Mutations in a nanobody modelled against a Plagiorchiida dynein light chain

The target was a dynein light chain, or possibly one domain of it, from a flatworm of the order Plagiorchiida. The site was a largely helical surface bordered by loops and strands. The binder was a 118-residue nanobody (VHH), and both chains are numbered sequentially. Everything said here about structures and binding comes from computational prediction, not measurement.

Target sequence: MTEGKPSVKSSDMPDDMREEVLKIAVDALKNSDVEKDIAGGLKESLDQKYGPNWHCVVGKHFGSKVSHEAGTFLFFYIGNRAFQVYKFG

Starting nanobody sequence: QVQLVESGGGLVQPGGSLRLSCAASGFTFSKAYFNWYRQVPGQGLEWVTSIGRKGSTLYADSVKGRFTVSRDNPKSTVSLQMNSLKPEDTGVYYCMALLLTSTITEHWGQGTQVTVSS

A model of the two together, with the target as the first chain:
């Protein structure tokens, strides 16, 4: 199956952190089709690994504008779903 | 049996420096995420910094530019270099390891006291 390969559109994350987040997101999609649950799982994993105040949005079509801590932003697609991840707070 | 032992705390004047160490044993060090937290008297536990398995770091805004976290996988040690210390940095500093085995577990050290006072 090829639908699970992430396509990064925008990021200021270090390469190793970015690769970890993408892997977590791919795994989250295996566990649920409900976008809220996917986002929740990804946020909880990041909070445990990298400290609190991570935010995740998962959906098919959205516009967004956010403030974020430097080095924590990642926007990517897996299949037809967009993922926005960042730390702020 | 997982163990984390913090050391390097002490009394220091404002503007001074300390280097904390967290010695880890009982697990595969290179596969763990590490965090430093601090307990400030009369306040809750505050996240200070994280270091990922491949060395990416994040810092709380209150310590950015003053603190540097590092890990030495061969020596199974995480270090926290604290420069330009302020009285607000006073607290008990804890090392936490997040292990991703068959279950996800947090392991905490006993803490080391840092006191910044004139």
């Amino acid at each position: 199956m090829t639908e699970g390969k992430p396509s990064v559109k925008s990021s200021d994350m270090p390469d190793d952190m970015r690769e970890e987040v993408l892997k977590i997101a791919v795994d989250a999609l295996k566990n649920s089709d409900v976008e809220k649950d996917i986002a929740g799982g990804l946020k909880e994993s990041l909070d445990q690994k990298y400290g609190p105040n991570w935010h995740c949005v998962v959906g098919k079509h959205f516009g967004s504008k956010v403030s974020h801590e430097a080095g924590t932003f990642l926007f990517f697609y897996i299949g037809n779903r967009a993922f926005q991840v960042y730390k702020f707070g | 049996q997982v163990q984390l032992v913090e050391s390097g705390g002490g009394l220091v004047q404002p503007g001074g420096s300390l280097r904390l160490s967290c010695a880890a044993s009982g697990f595969t060090f290179s596969k763990a995420y590490f965090n430093w937290y601090r307990q400030v008297p009369g306040q809750g536990l505050e996240w200070v910094t994280s270091i990922g398995r491949k060395g990416s770091t994040l810092y709380a805004d209150s310590v950015k530019g003053r603190f540097t976290v590092s890990r030495d996988n061969p020596k199974s040690t995480v270090s926290l270099q604290m420069n330009s210390l302020k009285p607000e940095d006073t607290g008990v500093y804890y090392c936490m390891a997040l292990l991703l085995t068959s279950t996800i577990t947090e392991h905490w050290g006993q803490g080391t006291q840092v006191t910044v006072s004139s």

On the target, Asp16, Met17 and Glu20 formed one helical patch, and Glu44, Ser45, Gln48, Lys49 and Tyr50 another, followed by the Gly51–Pro52 loop. Trp54 and Lys87 lay on nearby strands. Each trial mutated the nanobody and was compared with the working design, the best so far, which was initially the starting sequence.

Trial 1 was Tyr33Leu in CDR1, where the tyrosine hydrogen-bonded to target Glu20 and packed against Lys49 and Tyr50. The variant was predicted to bind much more weakly, and no reliable pose emerged. Leucine has neither a hydroxyl nor an aromatic ring, so it probably could not link the two patches.

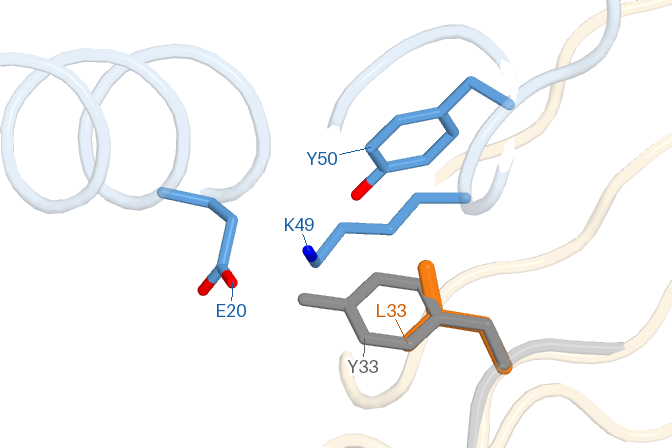
Tyr33Leu overlaid on the earlier pose, with the old side chain gray, the new one orange, and target Glu20, Lys49 and Tyr50 blue. In every panel, a dashed line is a polar contact in that particular model; the text goes by what most predictions agree on, which may be fewer bonds.

Trial 2 combined Arg53Tyr + Leu58Met in CDR2. Arg53 formed a salt bridge with target Glu20, while Leu58 lay against Met17, Tyr50, Trp54 and Lys87. Predicted affinity decreased sharply, and the complex could not be modelled with confidence. Losing the positive charge, making the packing side chain more flexible, or both could have been responsible.

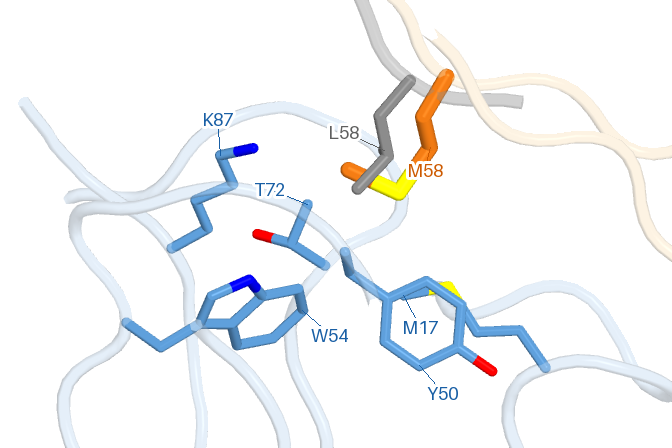
Leu58Met with target Met17, Tyr50, Trp54, Thr72 and Lys87.

Trial 3 paired Ser50Asp + Leu100Met. Ser50 in CDR2 rested on target Tyr50 and hydrogen-bonded to the Gly51 backbone, whereas Leu100 in CDR3 only grazed Lys49. This design was expected to be a far weaker binder and had no dependable pose. Burying a carboxylate at position 50 may have been costly, although the two mutations were not separated.

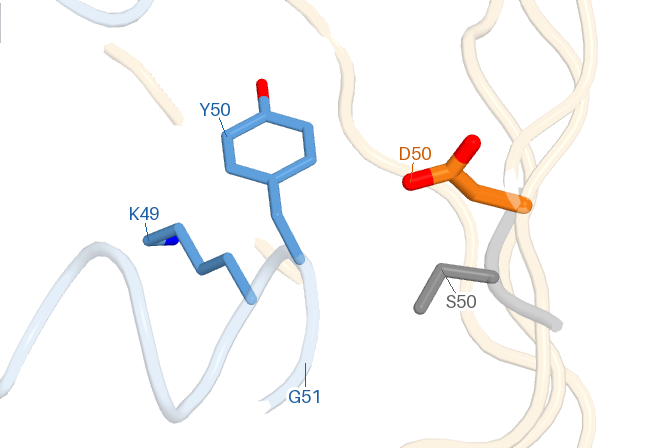
Ser50Asp with target Lys49, Tyr50 and Gly51.

Trial 4 made the single mutation Leu58Val, shortening the side chain that met target Met17, Tyr50, Trp54 and Lys87. Predicted affinity decreased greatly, leaving the binding mode uncertain. Valine is also hydrophobic, so the position appeared to depend on leucine's reach and shape as well.

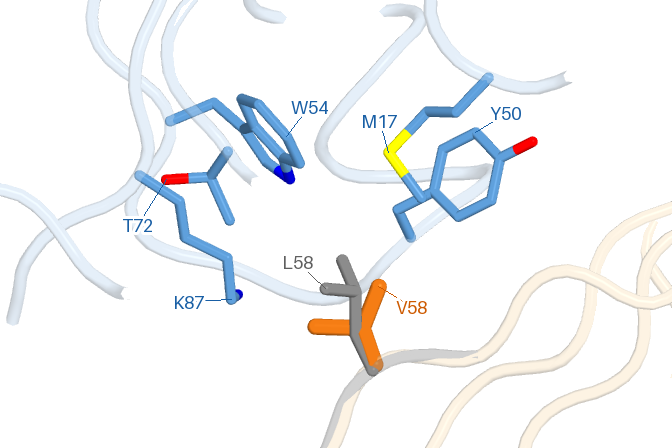
Leu58Val overlaid on the earlier pose, with target Met17, Tyr50, Trp54 and Lys87.

Trial 5 introduced Asn35Leu in CDR1, at a residue in only light contact with the target from Gln48 to Gly51. The variant was predicted to bind far more weakly and could not be placed reliably. Such faint contacts did not readily explain the loss, but a polar amide may suit the nearby target backbone better than a hydrocarbon.

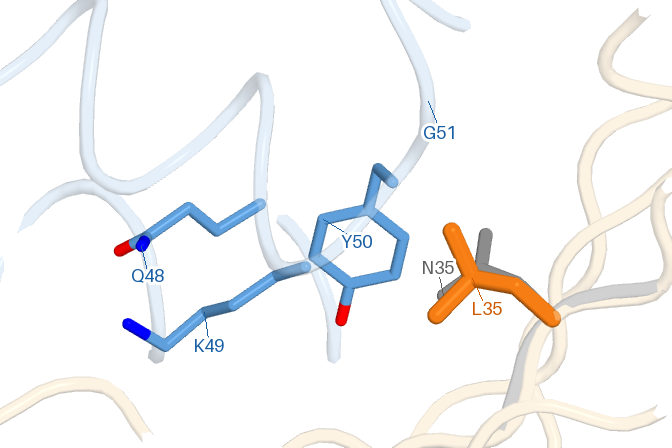
Asn35Leu overlaid on the earlier pose, with target Gln48, Lys49, Tyr50 and Gly51.

Trial 6 tested Gly52Val + Ile104His. Gly52 in CDR2 brushed target Tyr50, and Ile104 in CDR3 brushed Gln48. A much weaker binder was expected, with no convincing pose. Valine might have crowded CDR2, or histidine might have fitted poorly, but the contacts did not settle the cause.

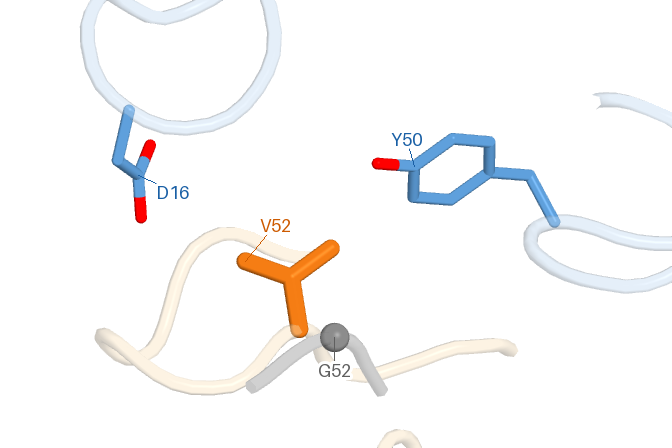
Gly52Val with target Asp16 and Tyr50.

Trial 7 applied Ser56Asp + Leu58Lys in CDR2. Ser56 hydrogen-bonded to target Asp16 through both side chain and backbone and packed against Met17, which Leu58 also touched along with Tyr50, Trp54 and Lys87. Predicted affinity decreased steeply, and no trustworthy complex was obtained. Each mutation could have brought like charges together, aspartate near Asp16 and lysine near Lys87.

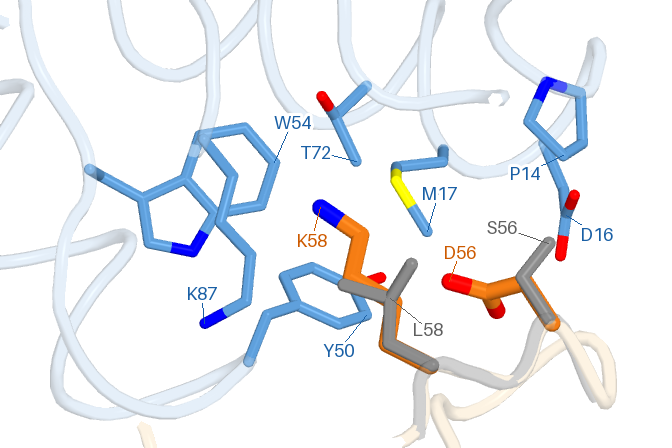
Ser56Asp + Leu58Lys overlaid on the earlier pose, with target Asp16, Met17, Tyr50, Trp54 and Lys87.

Trial 8 joined Leu58Ala + Leu98Phe, changing the leucine on the target's Met17–Tyr50 patch and a CDR3 leucine that lay against Gln48 and Lys49. The pair was predicted to bind much more weakly, without a well-defined pose. Given the valine result, alanine probably left a gap, while the effect of phenylalanine remained unknown.

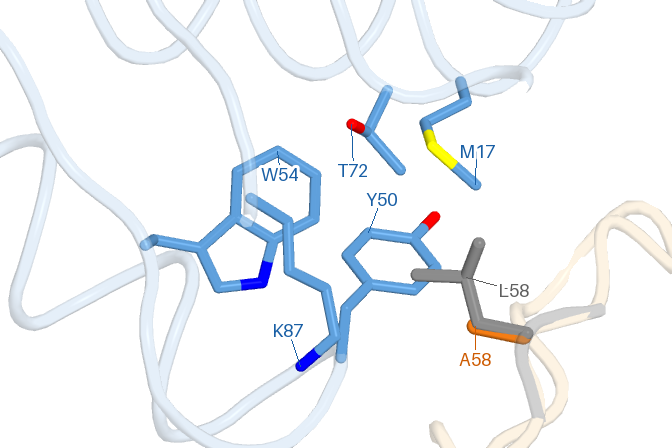
Leu58Ala with target Met17, Tyr50, Trp54 and Lys87.

Trial 9 examined Ser56Asp alone, replacing the hydrogen-bond partner of target Asp16. It was expected to be a far weaker binder, and its placement was unresolved. This mutation was thus sufficient for a large predicted loss, probably because it exchanged a hydrogen-bond donor for a carboxylate that repelled Asp16.

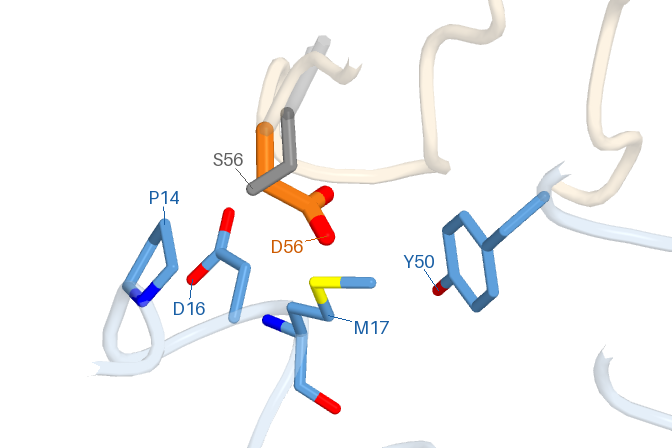
Ser56Asp with target Pro14, Asp16, Met17 and Tyr50.

Trial 10, Tyr33Lys + Arg53His, altered the residues that held target Glu20 by a hydrogen bond and a salt bridge, respectively. Predicted affinity decreased markedly, and no credible pose was found. Lysine could in principle pair with Glu20, but it lacks the ring that packed against Lys49 and Tyr50, and histidine is shorter than arginine and mostly uncharged. Either change could have contributed.

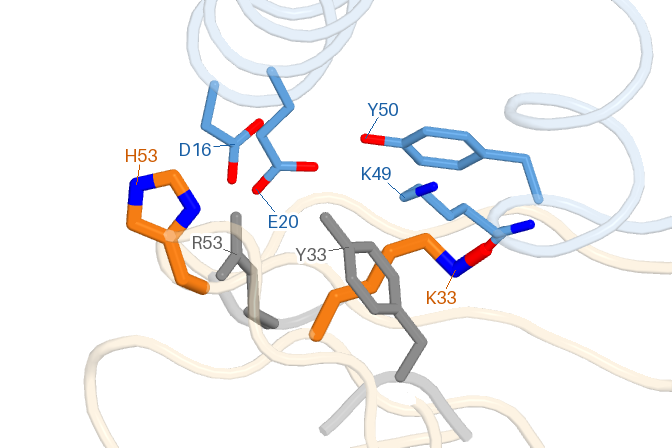
Tyr33Lys + Arg53His with target Asp16, Glu20, Lys49 and Tyr50.

Trial 11 was Ile104Leu in CDR3, where the isoleucine made only glancing contact with target Gln48. The variant was predicted to bind more tightly and became the working design. Leu104 packed against Ser45 and Gln48 and hydrogen-bonded to Gln48 through its backbone, while nanobody Glu106 also gained a hydrogen bond to Gln48. Moving the branch point away from the backbone probably let the loop settle against the helix.

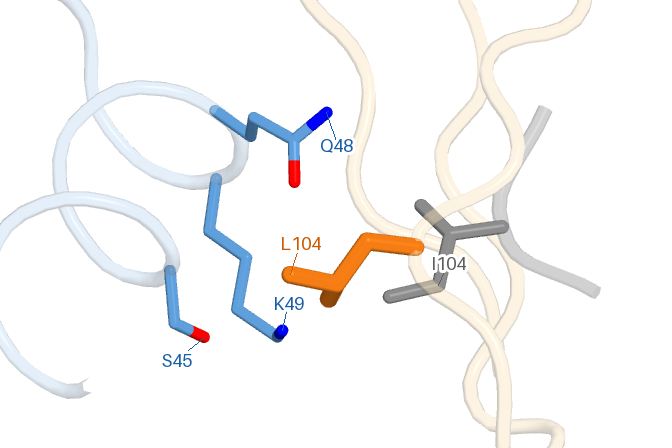
Ile104Leu with target Ser45, Gln48 and Lys49.

Trial 12 added Thr101Glu + Glu106Gln in CDR3. Thr101 had no persistent contact with the target, and Glu106 hydrogen-bonded to Gln48. Predicted affinity increased, and both mutations joined Leu104 in the working design. Gln106 kept the hydrogen bond and also packed against Gln48, Glu101 made a backbone hydrogen bond to Lys49, and Leu104 now reached Glu44. The closer fit apparently outweighed placing Glu101 near the acidic Glu20 and Asp27, but neither mutation could be credited alone.

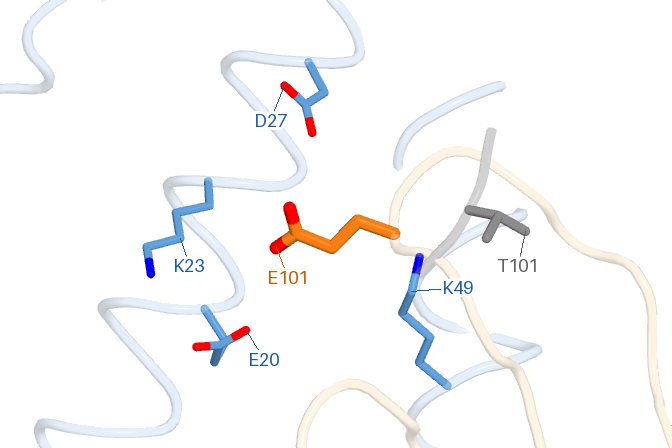
Thr101Glu, with the earlier binder overlaid on the new pose, beside target Glu20, Lys23, Asp27 and Lys49.

Trial 13 used Ser56Gly to remove the CDR2 side chain that engaged target Asp16 and Met17. This design was expected to be a weaker binder. Gly56 only skimmed Met17 and Tyr50, and the hydrogen bonds to Asp16 were gone. Although Glu101 no longer lay close to Glu20, that relief seemed not to make up for the missing hydroxyl.

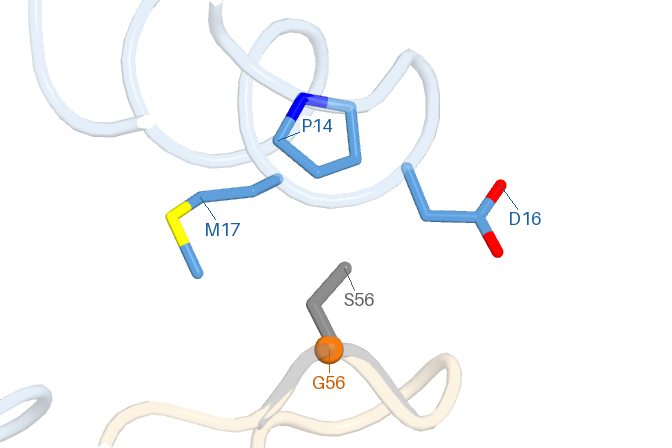
Ser56Gly with target Pro14, Asp16 and Met17.

Trial 14 made the same exchange elsewhere in CDR2, Ser50Gly, at the serine touching target Tyr50 and the Gly51 backbone. Predicted affinity decreased. Gly50 kept no lasting contact, suggesting that the small, neutral serine both filled this space and supplied a useful hydrogen bond.

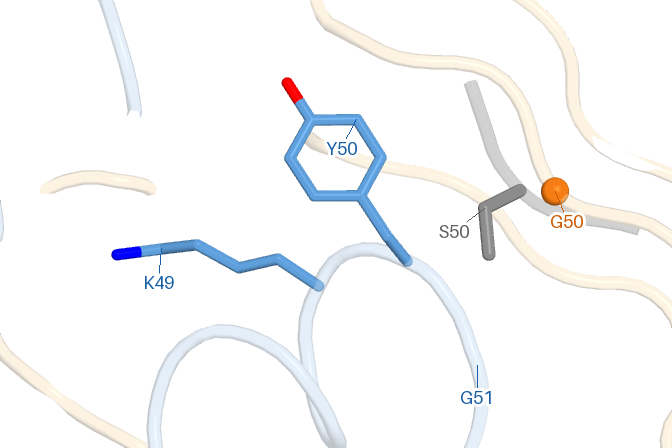
Ser50Gly with target Lys49, Tyr50 and Gly51.

Trial 15 was Asn35Gly in CDR1. In the working design, Asn35 by now hydrogen-bonded to the backbone of target Gln48 and Lys49. The variant was predicted to bind far more weakly. The nanobody adopted a different pose, in which Gly35 had no stable target contact. Together with the leucine result, this suggested that the amide helped hold the nanobody in register.

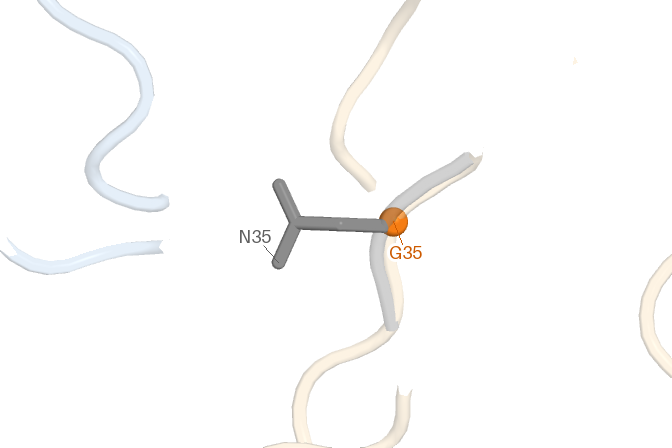
Asn35Gly, with the earlier binder overlaid on the new pose and no target residue near enough to show.

Trial 16 combined Leu58Phe + Leu104Glu. Leu58 lay against target Met17, Tyr50 and Lys87, and Leu104 against Glu44, Ser45 and Gln48. A much weaker binder was expected. Phe58 kept the leucine's contacts and added Trp54 and Thr72, but Glu104 lost its hold on the target. Nanobody Asn35 also lost its bond to Lys49, and framework Trp47 its packing on Tyr50 and Lys87. Repulsion between Glu104 and Glu44, displacement by the larger ring, or both may have loosened the interface.

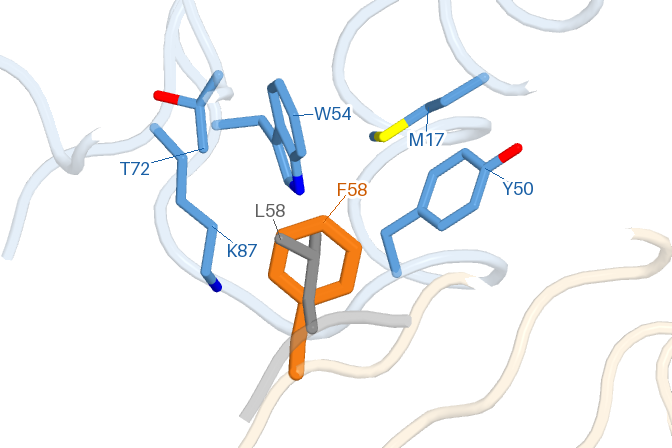
Leu58Phe with target Met17, Tyr50, Trp54, Thr72 and Lys87.

Trial 17 tested Tyr33Gln, at the CDR1 residue spanning target Glu20, Lys49 and Tyr50. Predicted affinity decreased greatly, and no pose could be assigned with confidence. Glutamine can donate hydrogen bonds and leucine can pack, yet neither replaced tyrosine, which suggested a need for its ring and hydroxyl together.

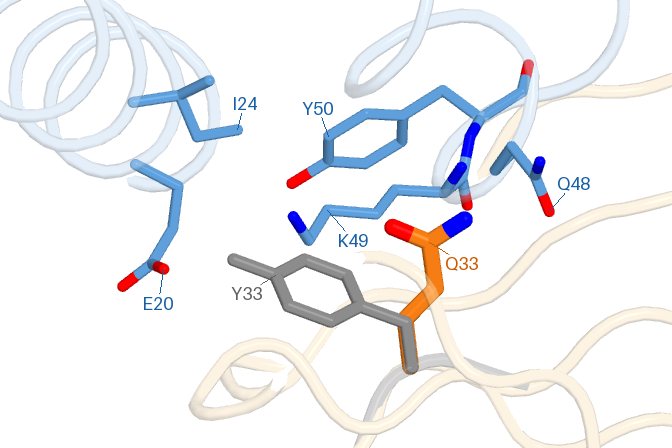
Tyr33Gln overlaid on the earlier pose, with target Glu20, Gln48, Lys49 and Tyr50.

The best design overall came from trial 12 and carried Thr101Glu + Ile104Leu + Glu106Gln. It was predicted to bind much more tightly than the starting nanobody, although confidence in its modelled interface was moderate.

Final nanobody sequence: QVQLVESGGGLVQPGGSLRLSCAASGFTFSKAYFNWYRQVPGQGLEWVTSIGRKGSTLYADSVKGRFTVSRDNPKSTVSLQMNSLKPEDTGVYYCMALLLESTLTQHWGQGTQVTVSS

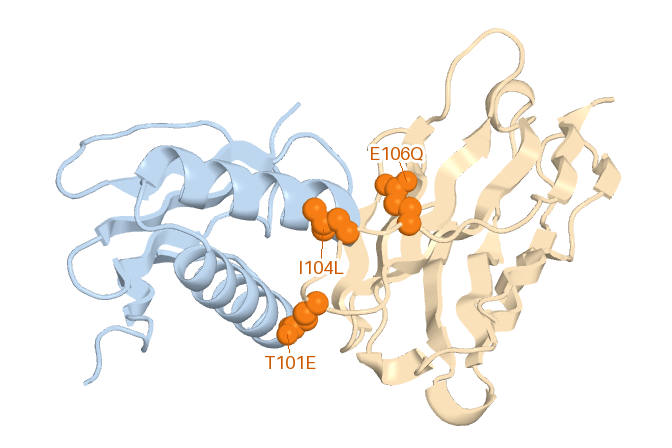
The final complex, with the target pale blue, the nanobody pale orange, and side chains that differ from the start as orange spheres.

The predictions favored keeping the CDR1 and CDR2 contacts: Tyr33 between target Glu20, Lys49 and Tyr50, the Asn35 amide on the backbone of Gln48 and Lys49, small hydroxyl side chains at 50 and 56 for Gly51 and Asp16, and leucine at 58 against Met17, Tyr50 and Lys87. The Arg53 salt bridge to Glu20 and the packing of Trp47 and Leu98 also persisted, though none was tested alone. The predicted gains came from fitting CDR3 to the helix around target Gln48, with leucine at 104 and the Glu101 and Gln106 pair. The predictions argued against replacing Tyr33 or Asn35, shortening Leu58, reducing either serine to glycine, or placing an acid at 56 and, less certainly, at 50 or 104.